# Antibody variants against NFATC1

The target is bovine nuclear factor of activated T-cells, cytoplasmic 1 (NFATC1).

Target sequence: PSLPALDWQLPSHSGPYELRIEVQPKSHHRAHYETEGSRGAVKASAGGHPSVQLHGYVESEPLTLQLFIGTADDRLLRPHAFYQVHRITGKTVSTASHEAVVCSTKVLEIPLLPENNMRATIDCAGILKLRNSDIELRKGETDIGRKNTRVRLVFRVHIPQPNGRTLSLQVASNPIECSQRSA

Starting antibody Fv, numbered sequentially along each chain: VH: QVQLQESGPGLVKPSETLSLTCTVSGGSISSYYVHWVRQAPGKGLEWLGWIYYSGSTDYNTPFTSRLTISVDTSKNQFSLKLSSVTAADTAVYYCARGYRYDWSGYFDYWGQGTLVTVSS VL: EIVLTQSPDFQSVTPKEKVTITCRASQSIGSSIHWYQQKPDQSPKLLIKYASQSFSGIPSRFSGSGSGTDFTLTINSLEAEDAATYYCHQSSSLPYTFGQGTKLEIK

Co-folded model of the target and the binder:
């Protein structure tokens, strides 16, 4: 069965379930180009990292939390044309993750475990800025890409139902400014 | 029915690179995490790192600068390279399976292990 | 990183007796702990997953318990074939870590 496209608008709450961002990211995170060193994982305002929890799930099976970088200034939430999620690894990362690609968008997959009350700490996610040449080839717009620097972390979970169908939830973070300076 | 088999040179000179292969048979690797674990003679188990089918990896802290784990999906093979080895890297090296869909952190199938000795 | 401390390091035991091995984590790991048996010159073998869930084909004399930081592997009526080294393993956070091992020998 196919999952909803990343630009489909999905609710954060349905029936007994709610996908919620328990700890929001900081409002600023300097992104990096692929050819540069990573700028580290997105952090929360009070220190630490964002966290996400699925409420109302009482089954024993783990689920997968998806994370991608979405738009902040568009009327509709969709994958951001100029930024993508970047998987962070190393000494400071305690949360398992892996990358997948969905229709040219990088998606980070992160476990939601019943033994952790379906809550994940997002210490494994950074933000990659796509190169202007790649944007120009695909979009034909260089200047708009440089001005479109606000993003949201977009989280999804897909919950198998007893009838064989899948229930999909989505929640987006507060906006994050990814440029080096405030406009 | 799933089987993992480690292979590679059993003797490596100091400062060189240790290189091992884990071949998976009896199942699709698209559902697997492959972990590398080592055991120095007479010592306990030490987790080195893991790789997912897509190529995503995580490494244990002491190894982040020396360790590379990779996958060749056309051969159902996972590889480990550990650079700049010393005698402290002498160990039996195991590959072991975790399972993607339940995010299992346990290792249900293990290879038989291969001893690698680092010696001049 | 999460340190797992097993106790005891070594135990000489009589067949048919109850054996208890403990594993203490340096911080809470929920139930994300697993137990392995390793006989001499063999690969480790999974016994218990997620603190208390017996893996397929494992004799019922093996059981596990605990949550948070304190975990126990129990062998309710020891068999001679149970002489081995036992390891706990946490998968709550990276890096994954093992306890130092508990060696059981038959008197």
């Amino acid at each position: 069965p196919s999952l909803p496209a990343l630009d489909w608008q999905l609710p954060s709450h349905s029936g007994p379930y709610e996908l919620r961002i328990e700890v929001q990211p900081k409002s600023h995170h300097r992104a990096h180009y692929e050819t540069e060193g990573s700028r580290g994982a997105v952090k929360a305002s009070a220190g630490g990292h964002p966290s996400v929890q699925l409420h109302g799930y009482v089954e024993s099976e783990p689920l997968t939390l998806q994370l991608f970088i979405g738009t902040a200034d568009d009327r509709l939430l969709r994958p951001h044309a100029f930024y993508q999620v970047h998987r962070i690894t190393g000494k400071t990362v305690s949360t398992a993750s892996h990358e997948a690609v969905v229709c040219s968008t990088k998606v980070l997959e992160i476990p939601l475990l019943p033994e952790n009350n379906m809550r994940a700490t997002i210490d494994c996610a950074g933000i990659l800025k796509l190169r202007n040449s790649d944007i120009e080839l695909r979009k034909g717009e260089t200047d708009i890409g440089r001005k479109n620097t606000r993003v949201r972390l977009v989280f999804r979970v897909h919950i198998p139902q007893p009838n064989g169908r899948t229930l999909s939830l989505q929640v987006a973070s507060n906006p994050i400014e990814c440029s080096q300076r405030s406009a | 029915q799933v089987q993992l088999q480690e292979s590679g040179p059993g003797l490596v000179k100091p400062s060189e690179t240790l290189s091992l292969t884990c071949t998976v048979s009896g199942g699709s690797i698209s559902s697997y995490y492959v972990h590398w674990v080592r055991q120095a003679p007479g010592k306990g188990l030490e987790w080195l790192g893991w790789i997912y089918y897509s190529g995503s990896t995580d490494y244990n802290t002491p190894f982040t600068s020396r360790l590379t784990i990779s996958v060749d999906t056309s051969k159902n093979q996972f590889s480990l390279k550990l650079s700049s080895v010393t005698a402290a890297d002498t160990a039996v090296y195991y590959c072991a399976r975790g399972y993607r869909y339940d995010w299992s952190g346990y290792f249900d199938y293990w290879g038989q292990g291969t001893l690698v000795t680092v010696s001049s | 990183e999460i340190v797992l401390t097993q106790s005891p390091d070594f135990q000489s035991v009589t067949p048919k007796e109850k054996v208890t091995i403990t594993c203490r984590a340096s911080q809470s790991i929920g139930s994300s702990i697993h137990w392995y048996q390793q006989k001499p010159d063999q690969s480790p073998k999974l016994l218990i997953k997620y603190a208390s869930q017996s893996f397929s084909g494992i004799p019922s004399r093996f059981s596990g318990s605990g949550s948070g930081t304190d975990f126990t592997l129990t062998i309710n009526s020891l068999e001679a074939e149970d002489a081995a080294t036992y390891y706990c393993h946490q998968s709550s956070s990276l890096p994954y870590t093992f306890g130092q091992g508990t060696k059981l020998e038959i008197k």

All structures and binding effects described here are predicted by computation, not measured.

## Design 1: heavy Ser56→Trp, heavy Arg100→Gln

Predicted binding is unchanged, remaining as poor as at the start. Neither antibody can be placed reliably on the target, so no contacts explain the result of enlarging a CDR-H2 side chain and removing a CDR-H3 charge. The starting antibody stays the parent, the best design so far.

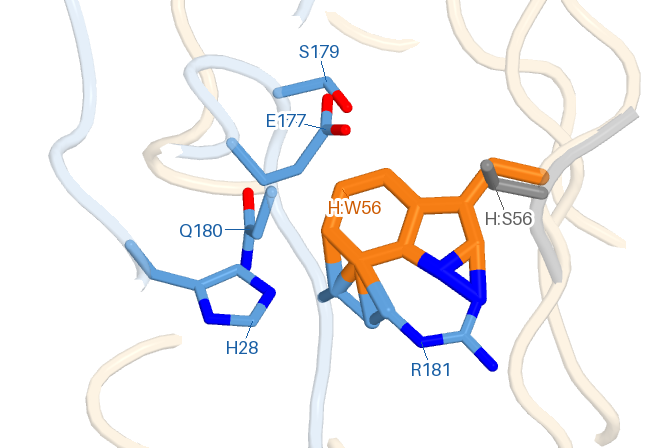
Heavy Ser56→Trp, with the old binder overlaid on the new pose, shows the old side chain in gray, the new in orange and target residues including His28, Glu177 and Arg181 in blue. Throughout, dashed lines are the polar contacts of just the one model drawn; some don't hold up in repeat predictions, and the text doesn't count them.

## Design 2: heavy Trp50→Val, heavy Ser56→Asp

This CDR-H2 pair scores above the parent, and a defined binding mode appears. Heavy Asp56 lies against target Arg87 and His98 and hydrogen-bonds to the backbone of target Glu99. Its negative charge plausibly suits the nearby arginine. Heavy Val50 makes no consistent target contact, so any contribution is probably indirect. Both swaps carry forward.

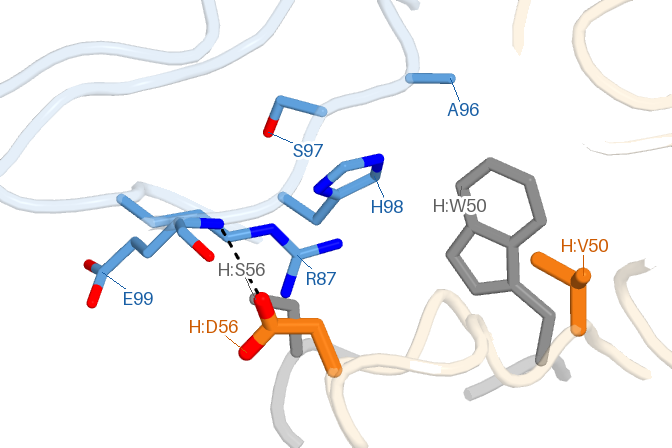
Heavy Trp50→Val and Ser56→Asp are shown with target Arg87, His98 and Glu99.

## Design 3: heavy Asp56→Ser, light Tyr50→Arg

The design ranks worse and is set aside. In the parent, heavy Asp56 bonds to the target backbone, and light Tyr50 in CDR-L2 rests against target Glu115. Arginine could in principle pair with that glutamate, but the new complex is too uncertain to show it.

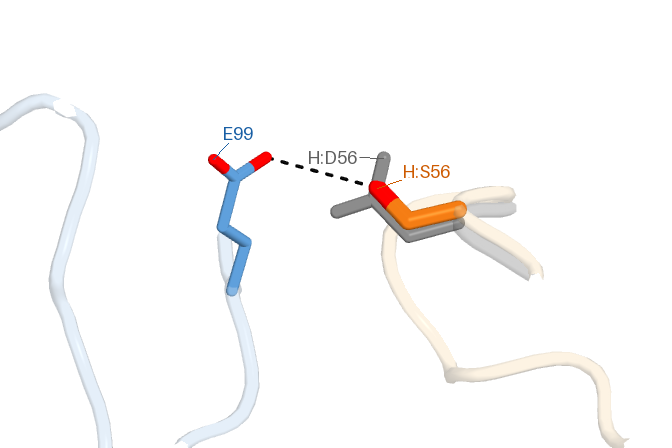
Heavy Asp56→Ser is overlaid on the new pose near target Glu99.

## Design 4: heavy Asp56→Ser, light Ser92→Trp

Predicted affinity is far lower, so the parent stays. The acid beside target Arg87 is removed, while a CDR-L3 serine that only grazes target Asn116 becomes bulky. No reliable pose remains to separate the two effects.

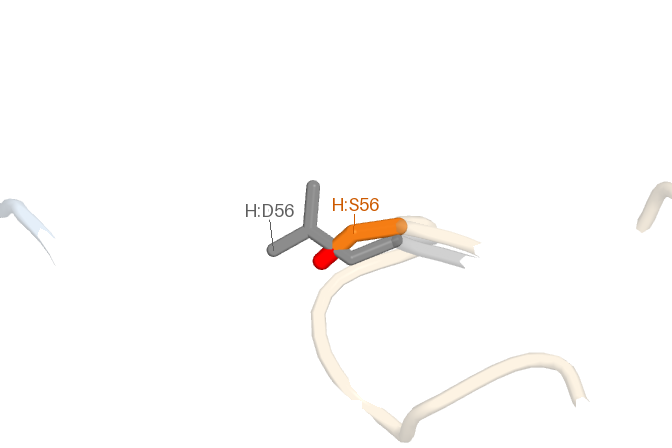
Heavy Asp56→Ser is overlaid on the new pose, with no target residue close enough to draw.

## Design 5: heavy Tyr33→His, heavy Asp56→Ser

These swaps score far below the parent and are dropped. Both original residues contact target His98, with heavy Tyr33 in CDR-H1 supplying a hydrogen bond as well as packing. Shortening two of this histidine's partners may explain why the binding mode becomes uncertain.

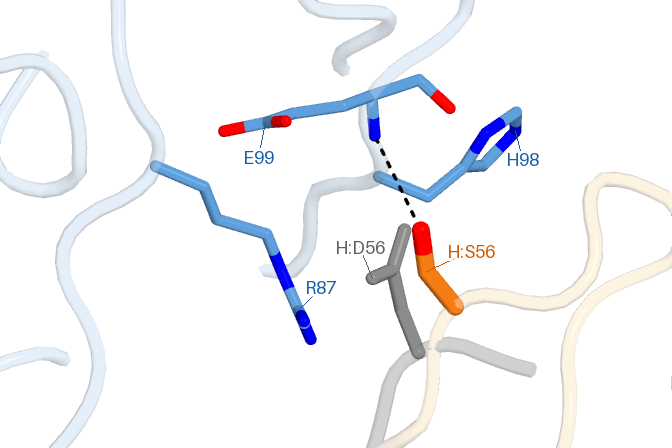
Heavy Asp56→Ser appears with target Arg87, His98 and Glu99.

## Design 6: heavy Asp56→Ser, light Ser91→Tyr

The combination is predicted to be strongly deleterious and is not kept. Light Ser91 in CDR-L3 has no stable target contact in the parent, whereas heavy Asp56 engages target Arg87, His98 and Glu99. Neither replacement can be positioned with confidence.

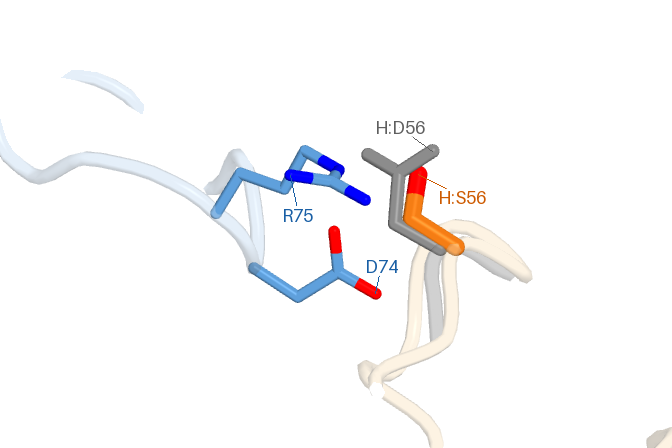
Heavy Asp56→Ser is overlaid on the new pose near target Asp74 and Arg75.

## Design 7: light Ser91→Tyr

Alone, this swap improves predicted binding and gives the new parent. The longer tyrosine hydrogen-bonds to target Glu115, which serine does not engage, although heavy Trp103 loses its packing against target Ala96 and Glu109.

Designs 6 and 7 differ only at heavy position 56. The comparison isolates a strong predicted preference for aspartate over serine in this background.

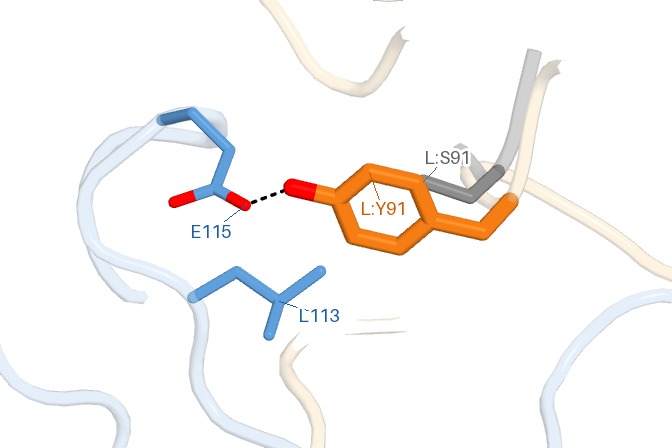
Light Ser91→Tyr is shown with target Leu113 and Glu115.

## Design 8: heavy Tyr53→Arg, heavy Asp56→Ser, light Tyr91→Ser

This design ranks far worse, and the parent stands. Heavy Tyr53 in CDR-H2 originally touches target His98 and hydrogen-bonds to target Glu109. Arginine might suit that acid, but two favorable swaps are reversed alongside it, and no dependable pose emerges.

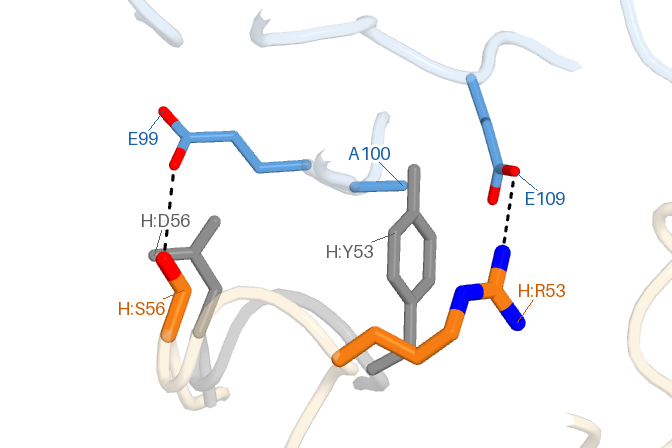
Heavy Tyr53→Arg and Asp56→Ser are overlaid on the new pose near target Glu99, Ala100 and Glu109.

## Design 9: heavy Tyr53→Trp, heavy Asp56→Ser, light Tyr91→Ser

Predicted binding is greatly reduced, the placement is uncertain, and nothing carries forward. Tryptophan remains aromatic but lacks tyrosine's hydroxyl for bonding to target Glu109. The same two reversions prevent a separate verdict on heavy position 53.

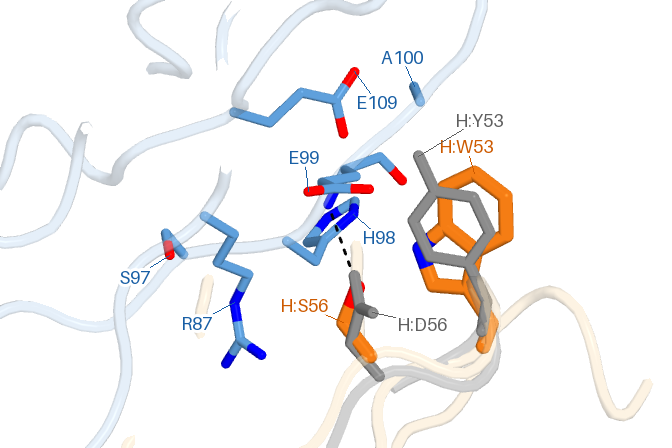
Heavy Tyr53→Trp and Asp56→Ser appear with target residues including Arg87, His98 and Glu109.

## Design 10: heavy Thr61→Asp, light Tyr91→Ser

The pair scores far below the parent and is discarded. In the parent, the framework residue heavy Thr61 lies against target Lys91, and light Tyr91 bonds to target Glu115.

This sequence is design 2 plus heavy Asp61, yet it lacks that design's defined pose, which implicates the aspartate. The contacts do not explain why, since an acid near lysine would seem favorable.

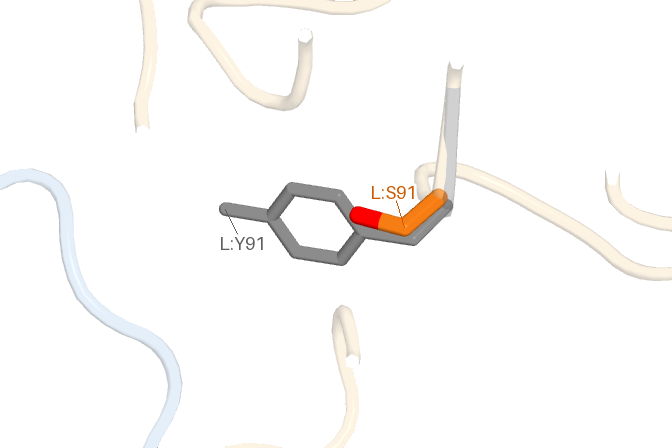
Light Tyr91→Ser is overlaid on the new pose, with no target residue within drawing range.

## Design 11: heavy Ser31→Arg, heavy Asp56→Ser, light Tyr91→Ser

Predicted affinity is much lower, leaving the parent in place. Heavy Ser31 in CDR-H1 has no persistent contact to lose, and the arginine cannot be placed reliably. Removing the partners of target Glu99 and Glu115 may be explanation enough.

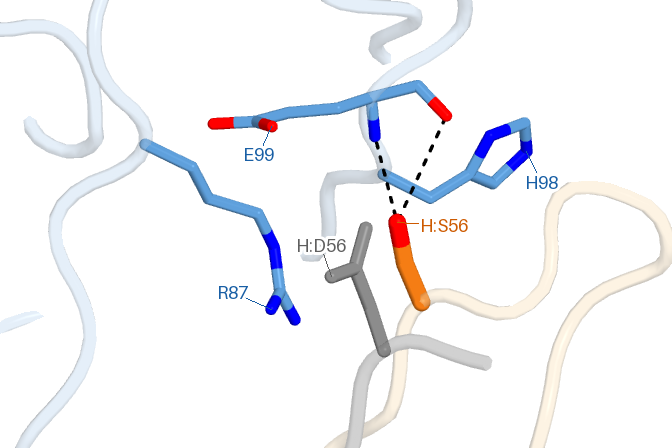
Heavy Asp56→Ser is drawn with target Arg87, His98 and Glu99.

## Design 12: heavy Asp56→Ser, heavy Tyr99→Leu, light Tyr91→Ser

This set also ranks far worse and is dropped. Heavy Tyr99 in CDR-H3 does not consistently touch the target, and the variant has no clear binding mode. The two reversions again obscure any effect of the third swap.

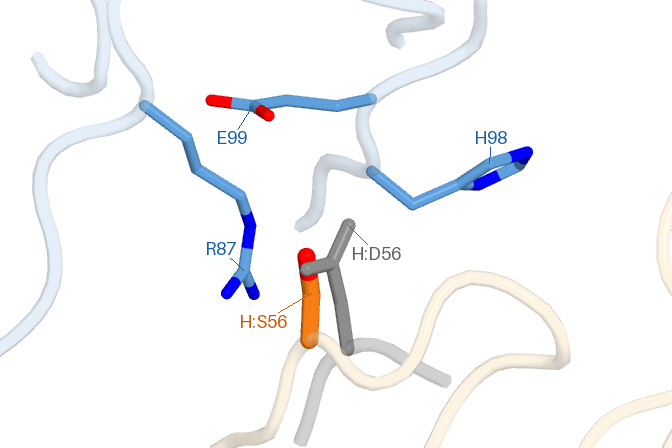
Heavy Asp56→Ser is shown beside target Arg87, His98 and Glu99.

## Design 13: heavy Ser104→Arg, light Gln53→Lys

The design scores far above the parent and replaces it. Where serine makes no lasting contact, heavy Arg104 in CDR-H3 forms a salt bridge with target Glu115, lies along target Pro62 and hydrogen-bonds to the backbone of target Ser60. Its length and positive charge appear well suited to spanning these loops. Elsewhere, heavy Trp103 regains target Glu109, while light Ser93 loses contact with target Ser94.

Light position 53 in CDR-L2 has no steady partner before or after. The arginine is therefore the likelier cause, though it is never tested alone.

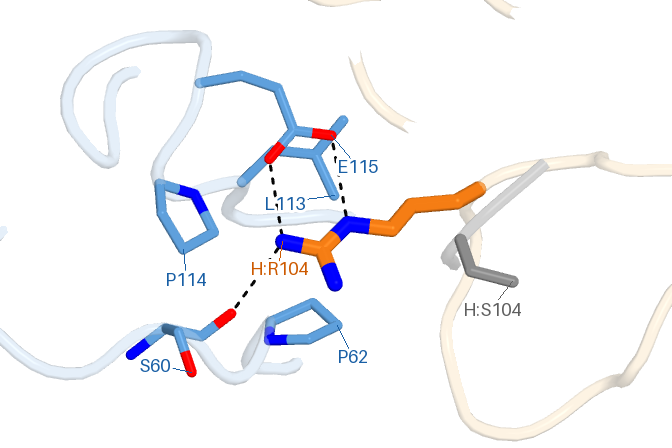
Heavy Ser104→Arg appears with target residues including Ser60, Pro62 and Glu115.

## Design 14: heavy Tyr99→Gly, light Ser32→Asn, light Ser92→Tyr

Together these are predicted to be strongly deleterious, and none is kept. In the parent, light Ser32 in CDR-L1 brushes target Glu115 and Asn116, light Ser92 brushes target Ser94 and Asn116, and heavy Tyr99 has no regular target partner. Glycine might loosen CDR-H3, or the larger side chains might crowd the interface, but the pose is too uncertain to tell.

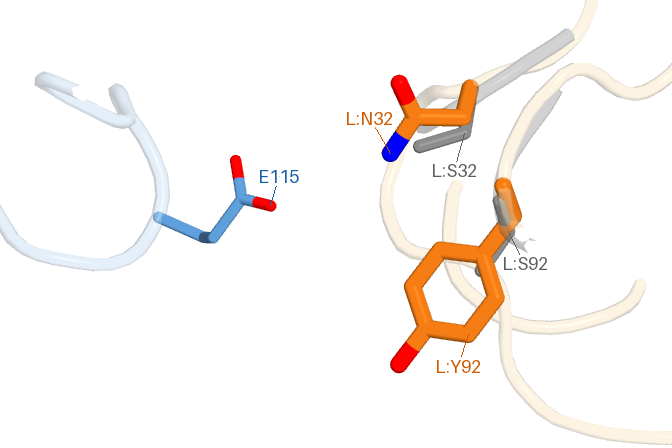
Light Ser32→Asn and Ser92→Tyr are overlaid on the new pose near target Glu115.

## Design 15: heavy Gly105→Ala, light Ser92→Tyr

Predicted binding is slightly improved, and both swaps carry forward. Light Tyr92 turns a glancing contact with target Asn116 into packing, and light Ser93 again meets target Ser94. Heavy Ala105, like the glycine, makes no consistent target contact, though it might stiffen CDR-H3. Either swap could supply the small gain.

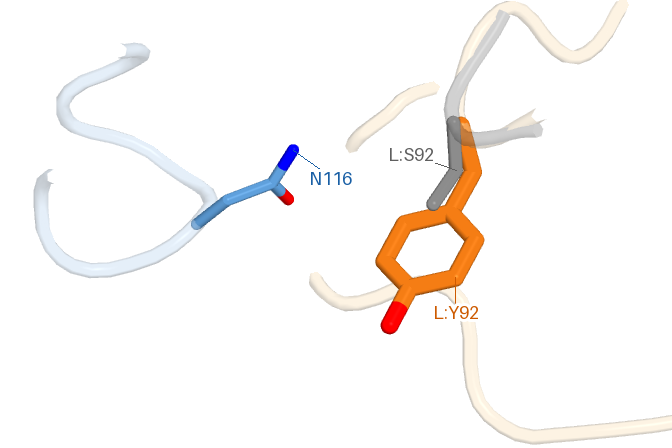
Light Ser92→Tyr is shown with target Asn116.

## Design 16: heavy Tyr33→Trp, heavy Thr57→Trp, heavy Asp58→Gln

The design ranks far worse, with no trustworthy pose, so the parent stays. There, heavy Tyr33 hydrogen-bonds to target His98, while CDR-H2 holds target Arg87 through the heavy Thr57 backbone and a salt bridge from heavy Asp58. Glutamine removes that charge, and the tryptophans may be too bulky, but their effects cannot be separated.

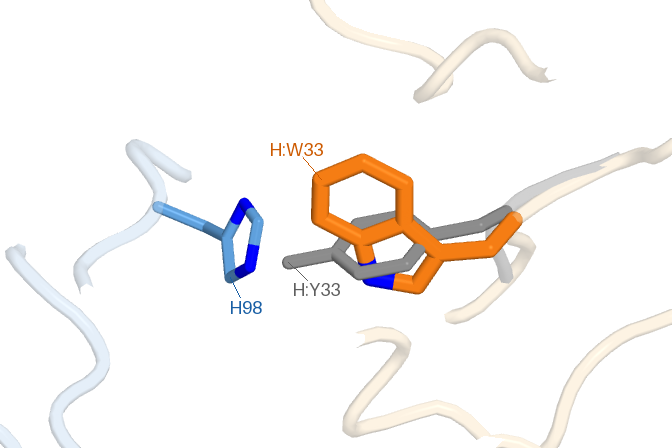
Heavy Tyr33→Trp is overlaid on the new pose near target His98.

## Design 17: heavy Tyr101→Ser, light Ser32→Asn, light Tyr96→Trp

Predicted affinity is far lower, and the swaps are dropped. In the parent, light Ser32 now hydrogen-bonds to target Asn116, while heavy Tyr101 in CDR-H3 and light Tyr96 in CDR-L3 only skim target Pro62 and Ala96, respectively. Both designs containing light Asn32 lose a defined pose, which casts suspicion on it without isolating it.

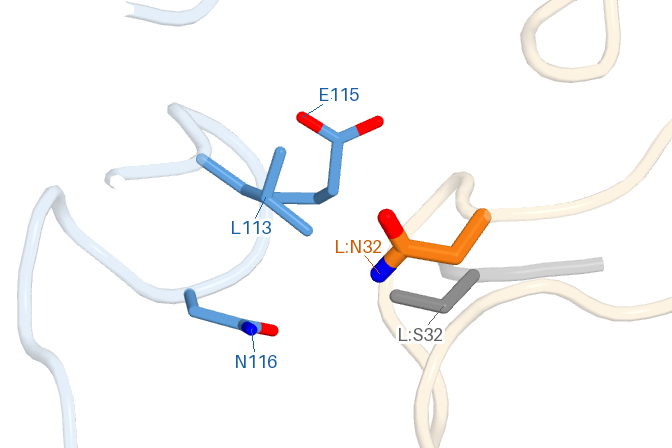
Light Ser32→Asn is drawn with target Leu113, Glu115 and Asn116.

## Design 18: heavy Trp103→Gln, light Ser93→Asn

This pair scores far below the parent and is not kept. Heavy Trp103 in CDR-H3 hydrogen-bonds to target Thr64 and covers target Ala96 through His98 and Glu109 through Pro111. Glutamine keeps that bond and adds one to the backbone of target Leu63, but packs only against target Pro111. Light position 93 in CDR-L3 touches target Ser94 either way.

Heavy Tyr33 also loses target His98. Fresh contacts, from heavy Tyr53 to that histidine, heavy Arg104 to target Leu113 and light Ser31 to target Glu115, do not compensate. The likely lesson is that polar bonds cannot replace broad aromatic packing here.

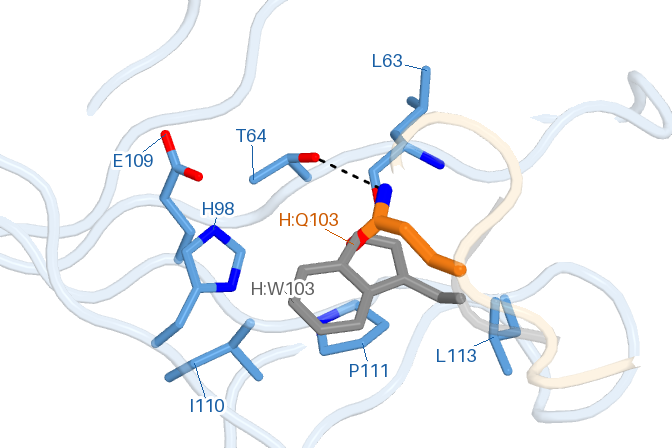
Heavy Trp103→Gln appears with target residues including Leu63, Thr64, His98 and Pro111.

## The final design

Design 15 is the best overall and ranks far better than the start, with a confidently predicted interface. It carries heavy Trp50→Val, Ser56→Asp, Ser104→Arg and Gly105→Ala, plus light Gln53→Lys, Ser91→Tyr and Ser92→Tyr.

Final sequence: VH: QVQLQESGPGLVKPSETLSLTCTVSGGSISSYYVHWVRQAPGKGLEWLGVIYYSGDTDYNTPFTSRLTISVDTSKNQFSLKLSSVTAADTAVYYCARGYRYDWRAYFDYWGQGTLVTVSS VL: EIVLTQSPDFQSVTPKEKVTITCRASQSIGSSIHWYQQKPDQSPKLLIKYASKSFSGIPSRFSGSGSGTDFTLTINSLEAEDAATYYCHQYYSLPYTFGQGTKLEIK

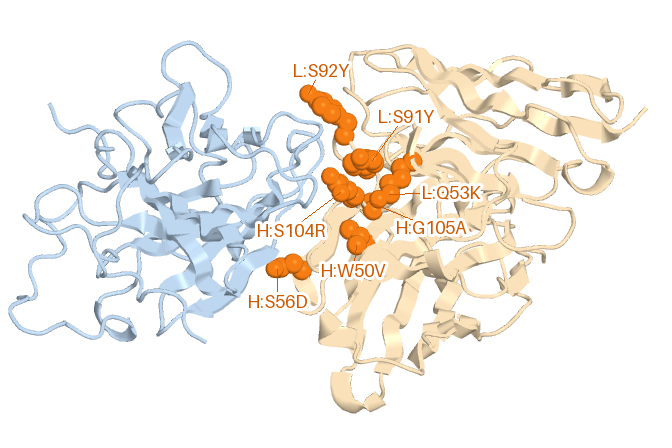
The whole final complex shows the target in pale blue and the binder in pale orange, with side chains that differ from the start as orange spheres.

## What NFATC1 wants from a binder

Around target Arg87 and His98, the predictions favor acids at heavy positions 56 and 58, with heavy Tyr33 and Tyr52 against the histidine. They favor a broad aromatic side chain at heavy 103, spanning the surface from target Ala96 to Pro111. At target Glu115, they favor a long cation at heavy 104 and a hydrogen-bonding tyrosine at light 91. Light Ser32 and Tyr92 meet target Asn116, and light Ser93 and Leu94 meet target Ser94.

The clearest evidence supports heavy Asp56 and light Tyr91, and argues against serine at either position and aspartate at heavy 61. Less directly, because the swaps come in groups, the predictions disfavor shrinking heavy Trp103, neutralizing heavy Asp58, replacing heavy Tyr33 or putting asparagine at light 32.